# A nanobody against an L7ae-like ribosomal protein

The starting design was a 126-residue nanobody that sat across a helix and the neighbouring strands of its target, the 50S ribosomal protein L7ae-like protein from Clostridia. All structures and binding effects here were computed, and none was measured.

Target: MLFYNSLQRRVLMKLEELAKVQITVGTKSLMRRLNADEVQEVFLADDADLYLKQKVTTLCDERNVPVNKVRSMQELGQACGVKVDTAAVGVLK

Starting nanobody: QVQLQESGGGLVAAGGSLRLSCAASGNSISDYLLGWYRQAPGKERELVASINIFDVTRYADSVKGRFTISRDNAKNTVYLAMASLKPEDTAVYYCAAEGPVYRVFFLKPVETADYWGQGTQVTVSS

Computed backbone of the complex, before any changes:
């Protein structure tokens, strides 16, 4: 039988897989898409502003959307193929 | 596997302060949801404070402005600073951890955490 407890602990996507999926970049777009139930998973940079991290993690918790911690905004931006530091990315459904 | 050990409980006069510590062993706490629950005699265990892997905190309404949760990943320890204590804060306080986290950012008001300490008694006298 499938893994009743493991469904709650499903492994998050790897950062390098972001190039293969539809994403939204930036906090404003992410928050809108989260409220519209269009987001499957979030990547959030640990060095982002605490207020921003509070807003994103609170909404993700309310929407039961998993969040993957990324070491830095620079790393997240590079993974998304953008040339600017990026605080938050949503993987779209 | 994480083992949790609380300390710092005791008897304190109303209006006083107390700092609880929860030392973790077995694994680093950096990717765990952490929190403090309390249980007064005859009552259900309730979530008092939680801190997620991004250091974002939440508090029960009854303790907001008086209690502060924090953690020190280098010491593998989570803390609860309690100020302006009231007799209603009298309870056994439990350190709890869930993780490494996948979907849940905050510990839930109901008991869902994977790991628990044995508890430390806080008694606030009038």
């Amino acid at each position: 039988m499938l893994f009743y407890n493991s469904l709650q602990r499903r492994v998050l996507m790897k950062l390098e897989e972001l190039a293969k999926v539809q994403i939204t970049v930036g906090t404003k777009s992410l928050m809108r898409r989260l409220n519209a139930d269009e987001v499957q998973e979030v990547f959030l940079a640990d060095d982002a502003d605490l207020y921003l991290k509070q807003k994103v993690t609170t909404l993700c918790d309310e929407r039961n959307v998993p969040v993957n911690k990324v070491r830095s905004m620079q790393e997240l931006g590079q993974a998304c193929g953008v040339k600017v530091d990026t605080a938050a990315v949503g993987v779209l459904k | 596997q994480v083992q949790l050990q609380e300390s710092g409980g005791g008897l304190v006069a109303a209006g006083g302060s107390l700092r609880l510590s929860c030392a973790a062993s077995g694994n680093s706490i950096s990717d765990y949801l952490l929190g403090w629950y309390r249980q007064a005699p005859g009552k259900e265990r309730e979530l008092v404070a939680s801190i997620n892997i991004f250091d974002v905190t939440r508090y029960a309404d009854s303790v907001k402005g008086r209690f502060t949760i924090s953690r020190d990943n280098a010491k593998n320890t989570v803390y609860l600073a309690m100020a302006s204590l009231k007799p209603e804060d009298t309870a056994v306080y439990y350190c709890a951890a869930e993780g490494p986290v996948y979907r849940v950012f905050f510990l839930k008001p109901v008991e869902t955490a994977d790991y628990w300490g044995q508890g430390t008694q806080v008694t606030v006298s009038s």

Numbering is sequential along each chain. In the binder's CDR2, F54 lay against target L44, D46, K53, T57, V67 and K69, while V56 covered target K53 and Q54. Binder N52 hydrogen-bonded to target T57, and binder D31 and R58 formed salt bridges with target K69 and D61, respectively. CDR3 reached target D61 and the loops around R9 and P66.

## CDR3 and the tip of CDR2

P100→V + V101→R rendered the binder more potent in the prediction. The proline's backbone hydrogen bond to target R9 disappeared, and neither new CDR3 residue held a steady contact. Elsewhere, binder I53 settled against target K69 and binder R103 against target N64, so the benefit may have been indirect. Both mutations entered the template, the best design so far.

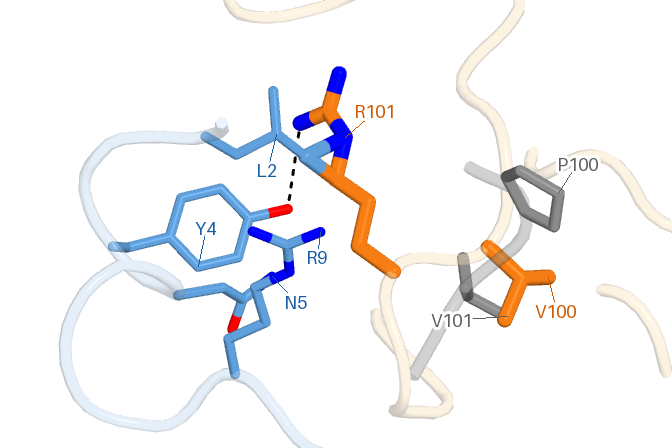
P100→V + V101→R near target Y4, N5 and R9, with old side chains gray, new ones orange and target residues blue. Only one of the repeated predictions is pictured each time, with dashes for its possible hydrogen bonds; some don't hold up in repeat predictions, and the text doesn't count them.

D55→I + R101→V was a large predicted regression from the template. Binder D55 had only grazed target L50, and R101 had no stable partner, yet the variant could not be placed with confidence. The old contacts did not explain this, and the pair was dropped.

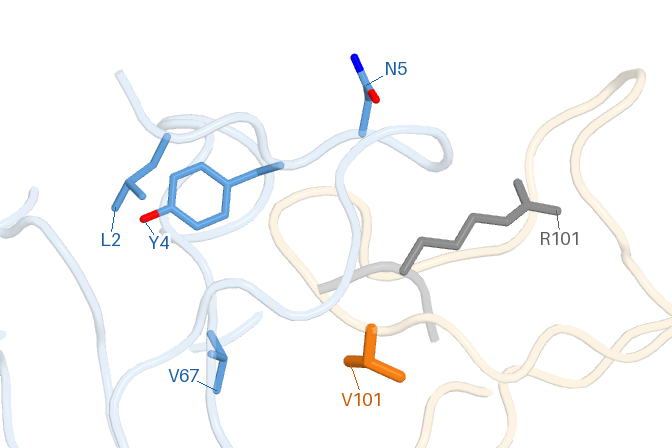
R101→V with target L2, Y4, N5 and V67.

The F105→M variant was expected to bind more avidly than the template. In CDR3, phenylalanine had rested on target D61 alone. Methionine also reached target T57 and V67 and made a backbone hydrogen bond to D61, perhaps because a flexible chain fitted between helix and strand better than a rigid ring. Binder Y102 also gained target P66, and M105 was carried forward.

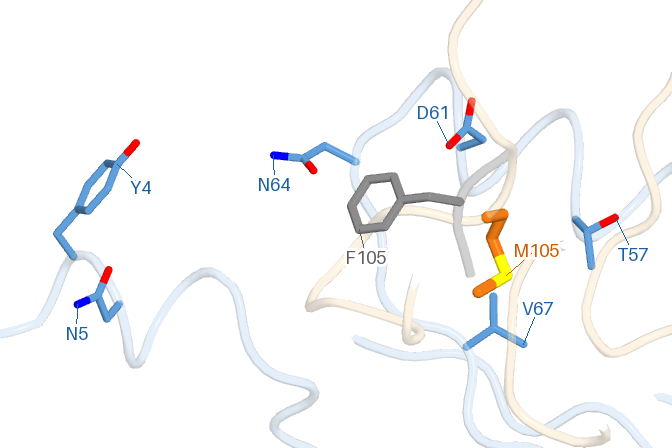
F105→M beside target T57, D61 and V67.

With Y102→F + F106→K, predicted binding got worse. Binder Y102 had spread over target L7 through V11 and P66, whereas phenylalanine kept only L7. Lysine at binder position 106 retained target D61 but lost T57. Either loss could have mattered, and neither mutation was kept.

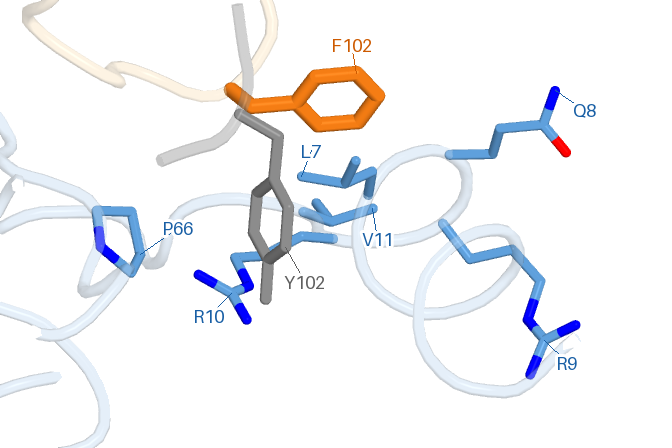
Y102→F with target L7 through V11 and P66.

## The target helix and nearby loops

V56→S left the binder with a far weaker predicted grip. This CDR2 valine had lain on target K53 and Q54. Serine made hydrogen bonds to their backbones and to target T57, but stopped packing against K53. Nonpolar cover seemed more valuable here than polar bonds, which must compete with water.

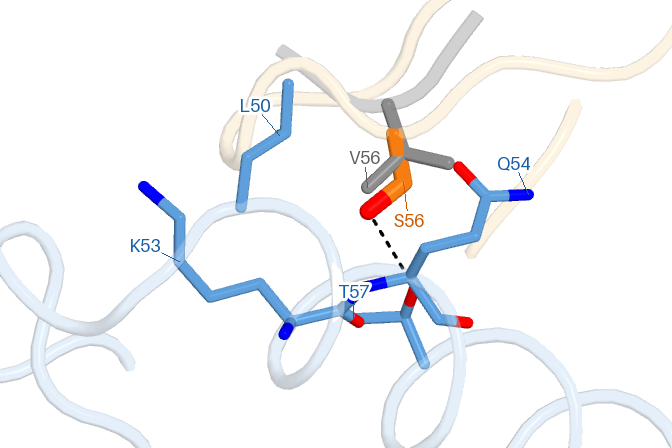
V56→S beside target K53, Q54 and T57.

V100→Y + F106→L made the binder far less potent in the model. Tyrosine found target L12, where valine had only brushed R10. Meanwhile, leucine gave up the phenylalanine's seat on target T57 and scarcely reached D61. The new loop contact apparently could not offset the loss on the helix.

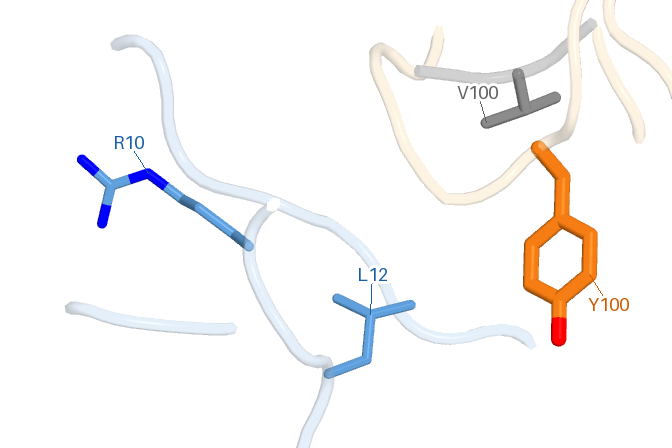
V100→Y with target R10 and L12.

R103→Y amounted to no real predicted change from the template. Tyrosine lay against target N64 and P66, as arginine had, but lacked the hydrogen bond to the N64 backbone. That bond therefore looked dispensable, although the template kept R103.

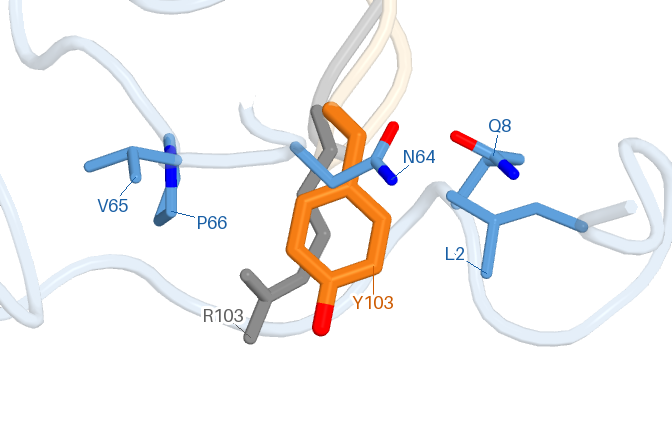
R103→Y beside target N64, V65 and P66.

The variant with F106→L alone was predicted to bind far less avidly than the template. Leucine held target D61 but lost T57, the pose shifted, and binder Y102 came off target P66. Isolating this mutation suggested that the broad ring at 106 helped seat CDR3 on the helix.

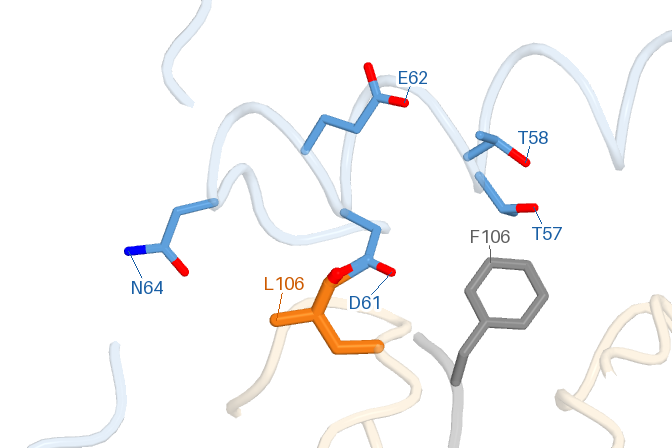
F106→L with target T57, T58 and D61.

When it came to S30→Y + F106→H, modelled binding got worse. In CDR1, serine had just skimmed target K69; tyrosine packed against target K69 and R71, with hydrogen bonds to D46 and, through its backbone, K69. Histidine, however, made only faint contact with target T57, T58 and D61. The pose moved, and the binder's own R71 approached the likewise positive target K69. These costs may have outweighed the CDR1 gains.

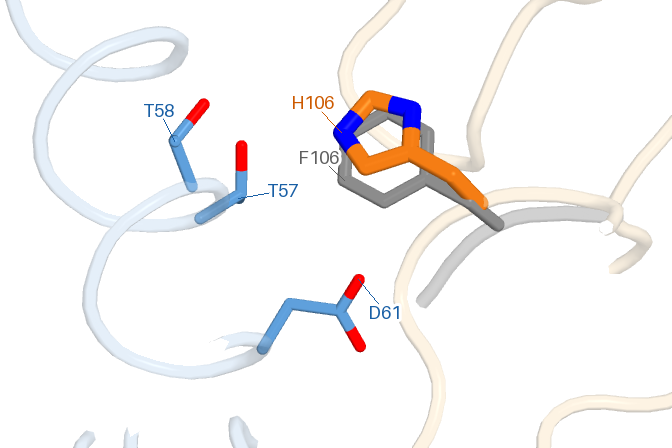
F106→H with target T57, T58 and D61.

V104→Q was computed to leave the nanobody binding more tightly. Both residues only grazed target D61, and binder R101 and R103 now sat near the like charges of target R9 and R10, so the contacts offered no explanation. A polar side chain may simply have suited this lightly engaged CDR3 position. Q104 joined the template.

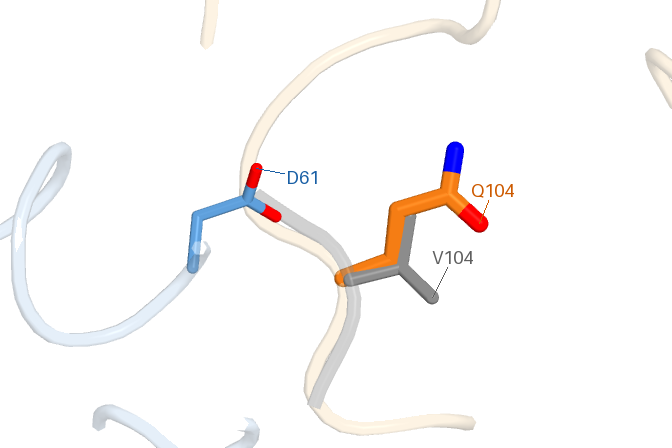
V104→Q near target D61.

## The helix–strand surface and its edges

F54→D rendered the binder far less potent in the prediction. No reliable pose emerged. Aspartate removed the ring that had spanned target L44, V67 and their neighbours, and would have put a negative charge near target D46, both plausible penalties.

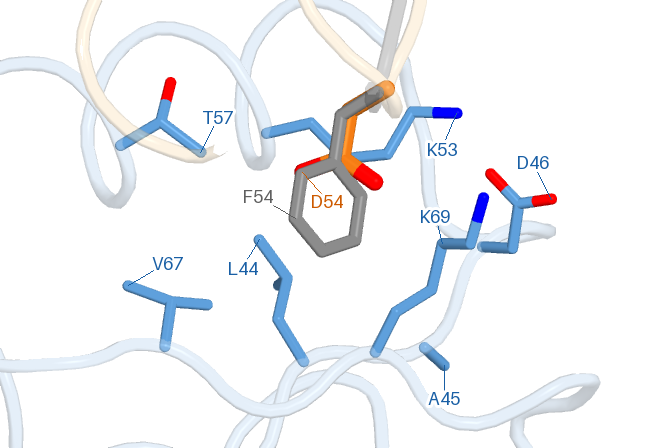
F54→D laid onto the template's pose, with target L44, D46, V67 and K69.

F54→L was a large step back from the template in predicted binding. Leucine kept target L44, D46, K53 and K69 but fell short of T57 and V67, and binder N52 lost its hydrogen bond to target T57. Being hydrophobic was apparently insufficient without the ring's reach.

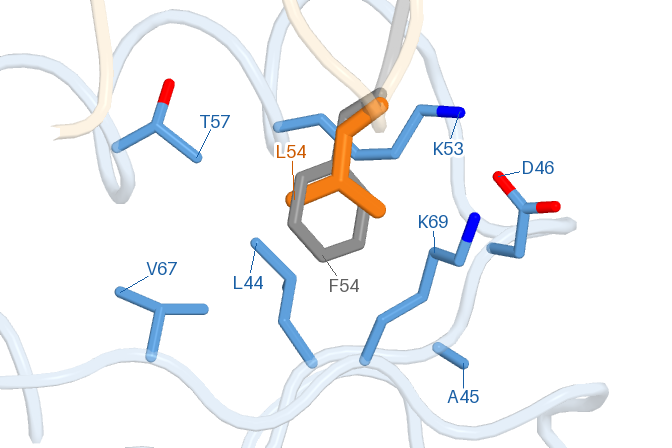
F54→L among target L44, D46, K53, T57, V67 and K69.

The S30→L variant was expected to bind about as well as the template. Like serine, leucine only brushed target K69, so its extra bulk found no use at this edge of CDR1. S30 stayed.

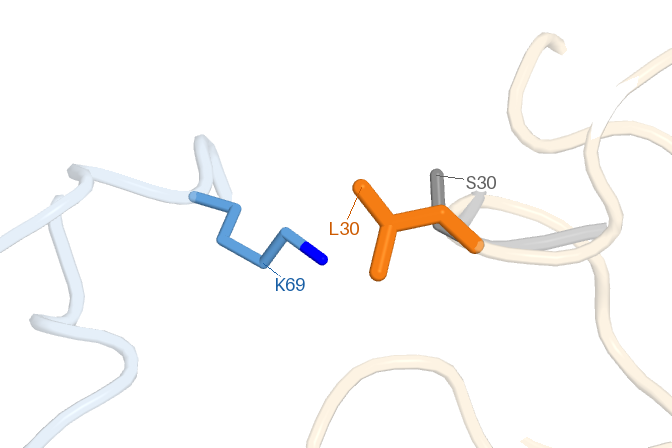
S30→L near target K69.

As for D55→A + Q104→L, predicted binding got worse. Binder positions 55 and 104 remained in glancing contact with target L50 and D61, respectively, and binder R58 even regained its salt bridge to D61. The contacts did not account for the decline, though both mutations put nonpolar groups where they had little to pack against.

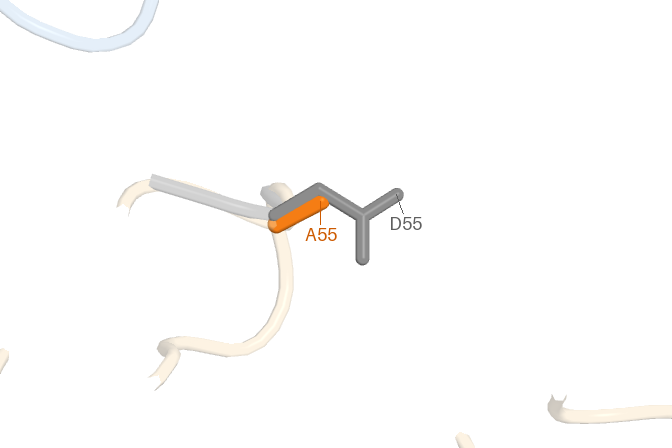
D55→A, with no target residue close enough to be drawn.

Y102→K + Q104→S left predicted binding about as tight as before. In this template, binder Y102 no longer had a steady partner, and lysine found none either. Serine grazed target D61 as glutamine had. Both positions seemed tolerant of these polar replacements, but the template stood.

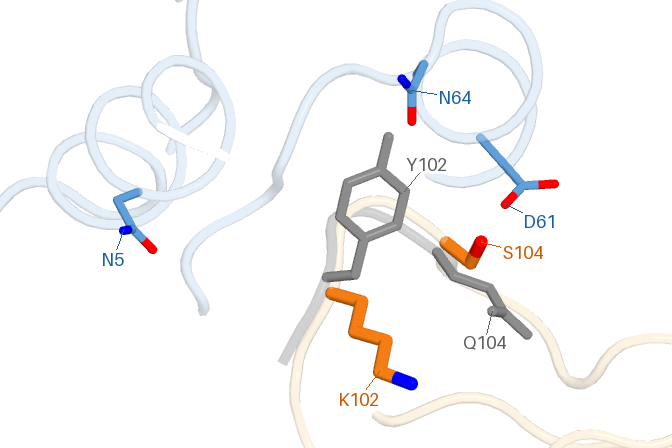
Y102→K + Q104→S with target N5, D61 and N64.

F54→T made the binder much less potent in the model. The variant could not be positioned reliably on the target. A short, branched, partly polar side chain presumably could not stretch from target L44 to T57 as phenylalanine had.

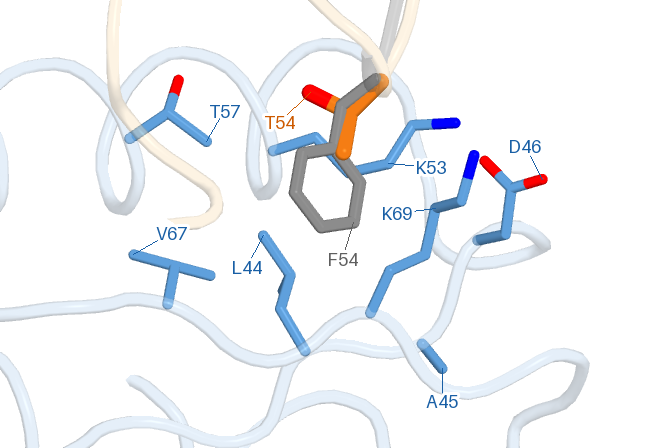
F54→T laid onto the template's pose, with target L44, K53, T57 and V67.

I53→L + F54→W was a predicted regression from the template. Tryptophan preserved most of the phenylalanine's contacts and hydrogen-bonded to the backbone of target L44, but lost D46. Leucine kept the backbone hydrogen bond to target K69 without isoleucine's packing, and binder D31 lost its salt bridge there. A looser hold on K69 may have been the cost, though neither mutation was tested alone.

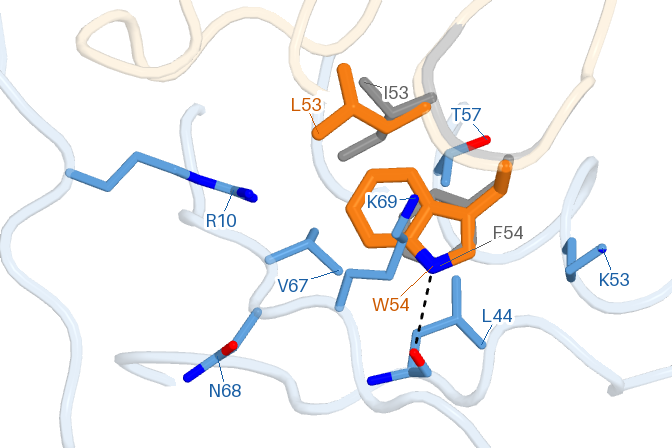
I53→L + F54→W with target L44, K53, T57, V67 and K69.

## The whole interface

The best design carried P100→V + V101→R + V104→Q + F105→M. It was predicted to bind far better than the start, with a confidently modelled interface.

Final nanobody: QVQLQESGGGLVAAGGSLRLSCAASGNSISDYLLGWYRQAPGKERELVASINIFDVTRYADSVKGRFTISRDNAKNTVYLAMASLKPEDTAVYYCAAEGVRYRQMFLKPVETADYWGQGTQVTVSS

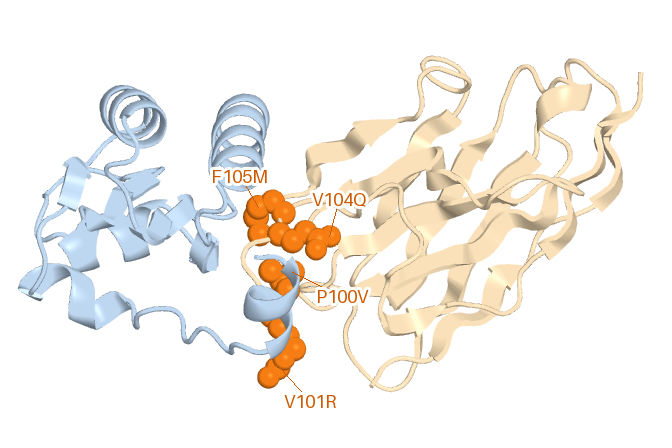
The final complex, with the target pale blue, the binder pale orange and side chains that differ from the start as orange spheres.

The predictions favored a binder that covered the target helix from K53 to D61 and the adjoining strands. That meant phenylalanine at binder positions 54 and 106, nonpolar valine at 56 and flexible methionine at 105. Around this core, binder N52 hydrogen-bonded to target T57, while binder D31 and I53 held target K69.

At the binder's margins, the predictions favored V100 and R101 as a pair and a polar residue at 104, and tolerated some change at 30, 102 and 103. They argued against shrinking F54, F106 or V56 or making them polar, and gave reason for caution with nonpolar replacements for D55, although those were tried only in pairs. Extra hydrogen bonds or edge contacts did not rescue variants that gave up central packing.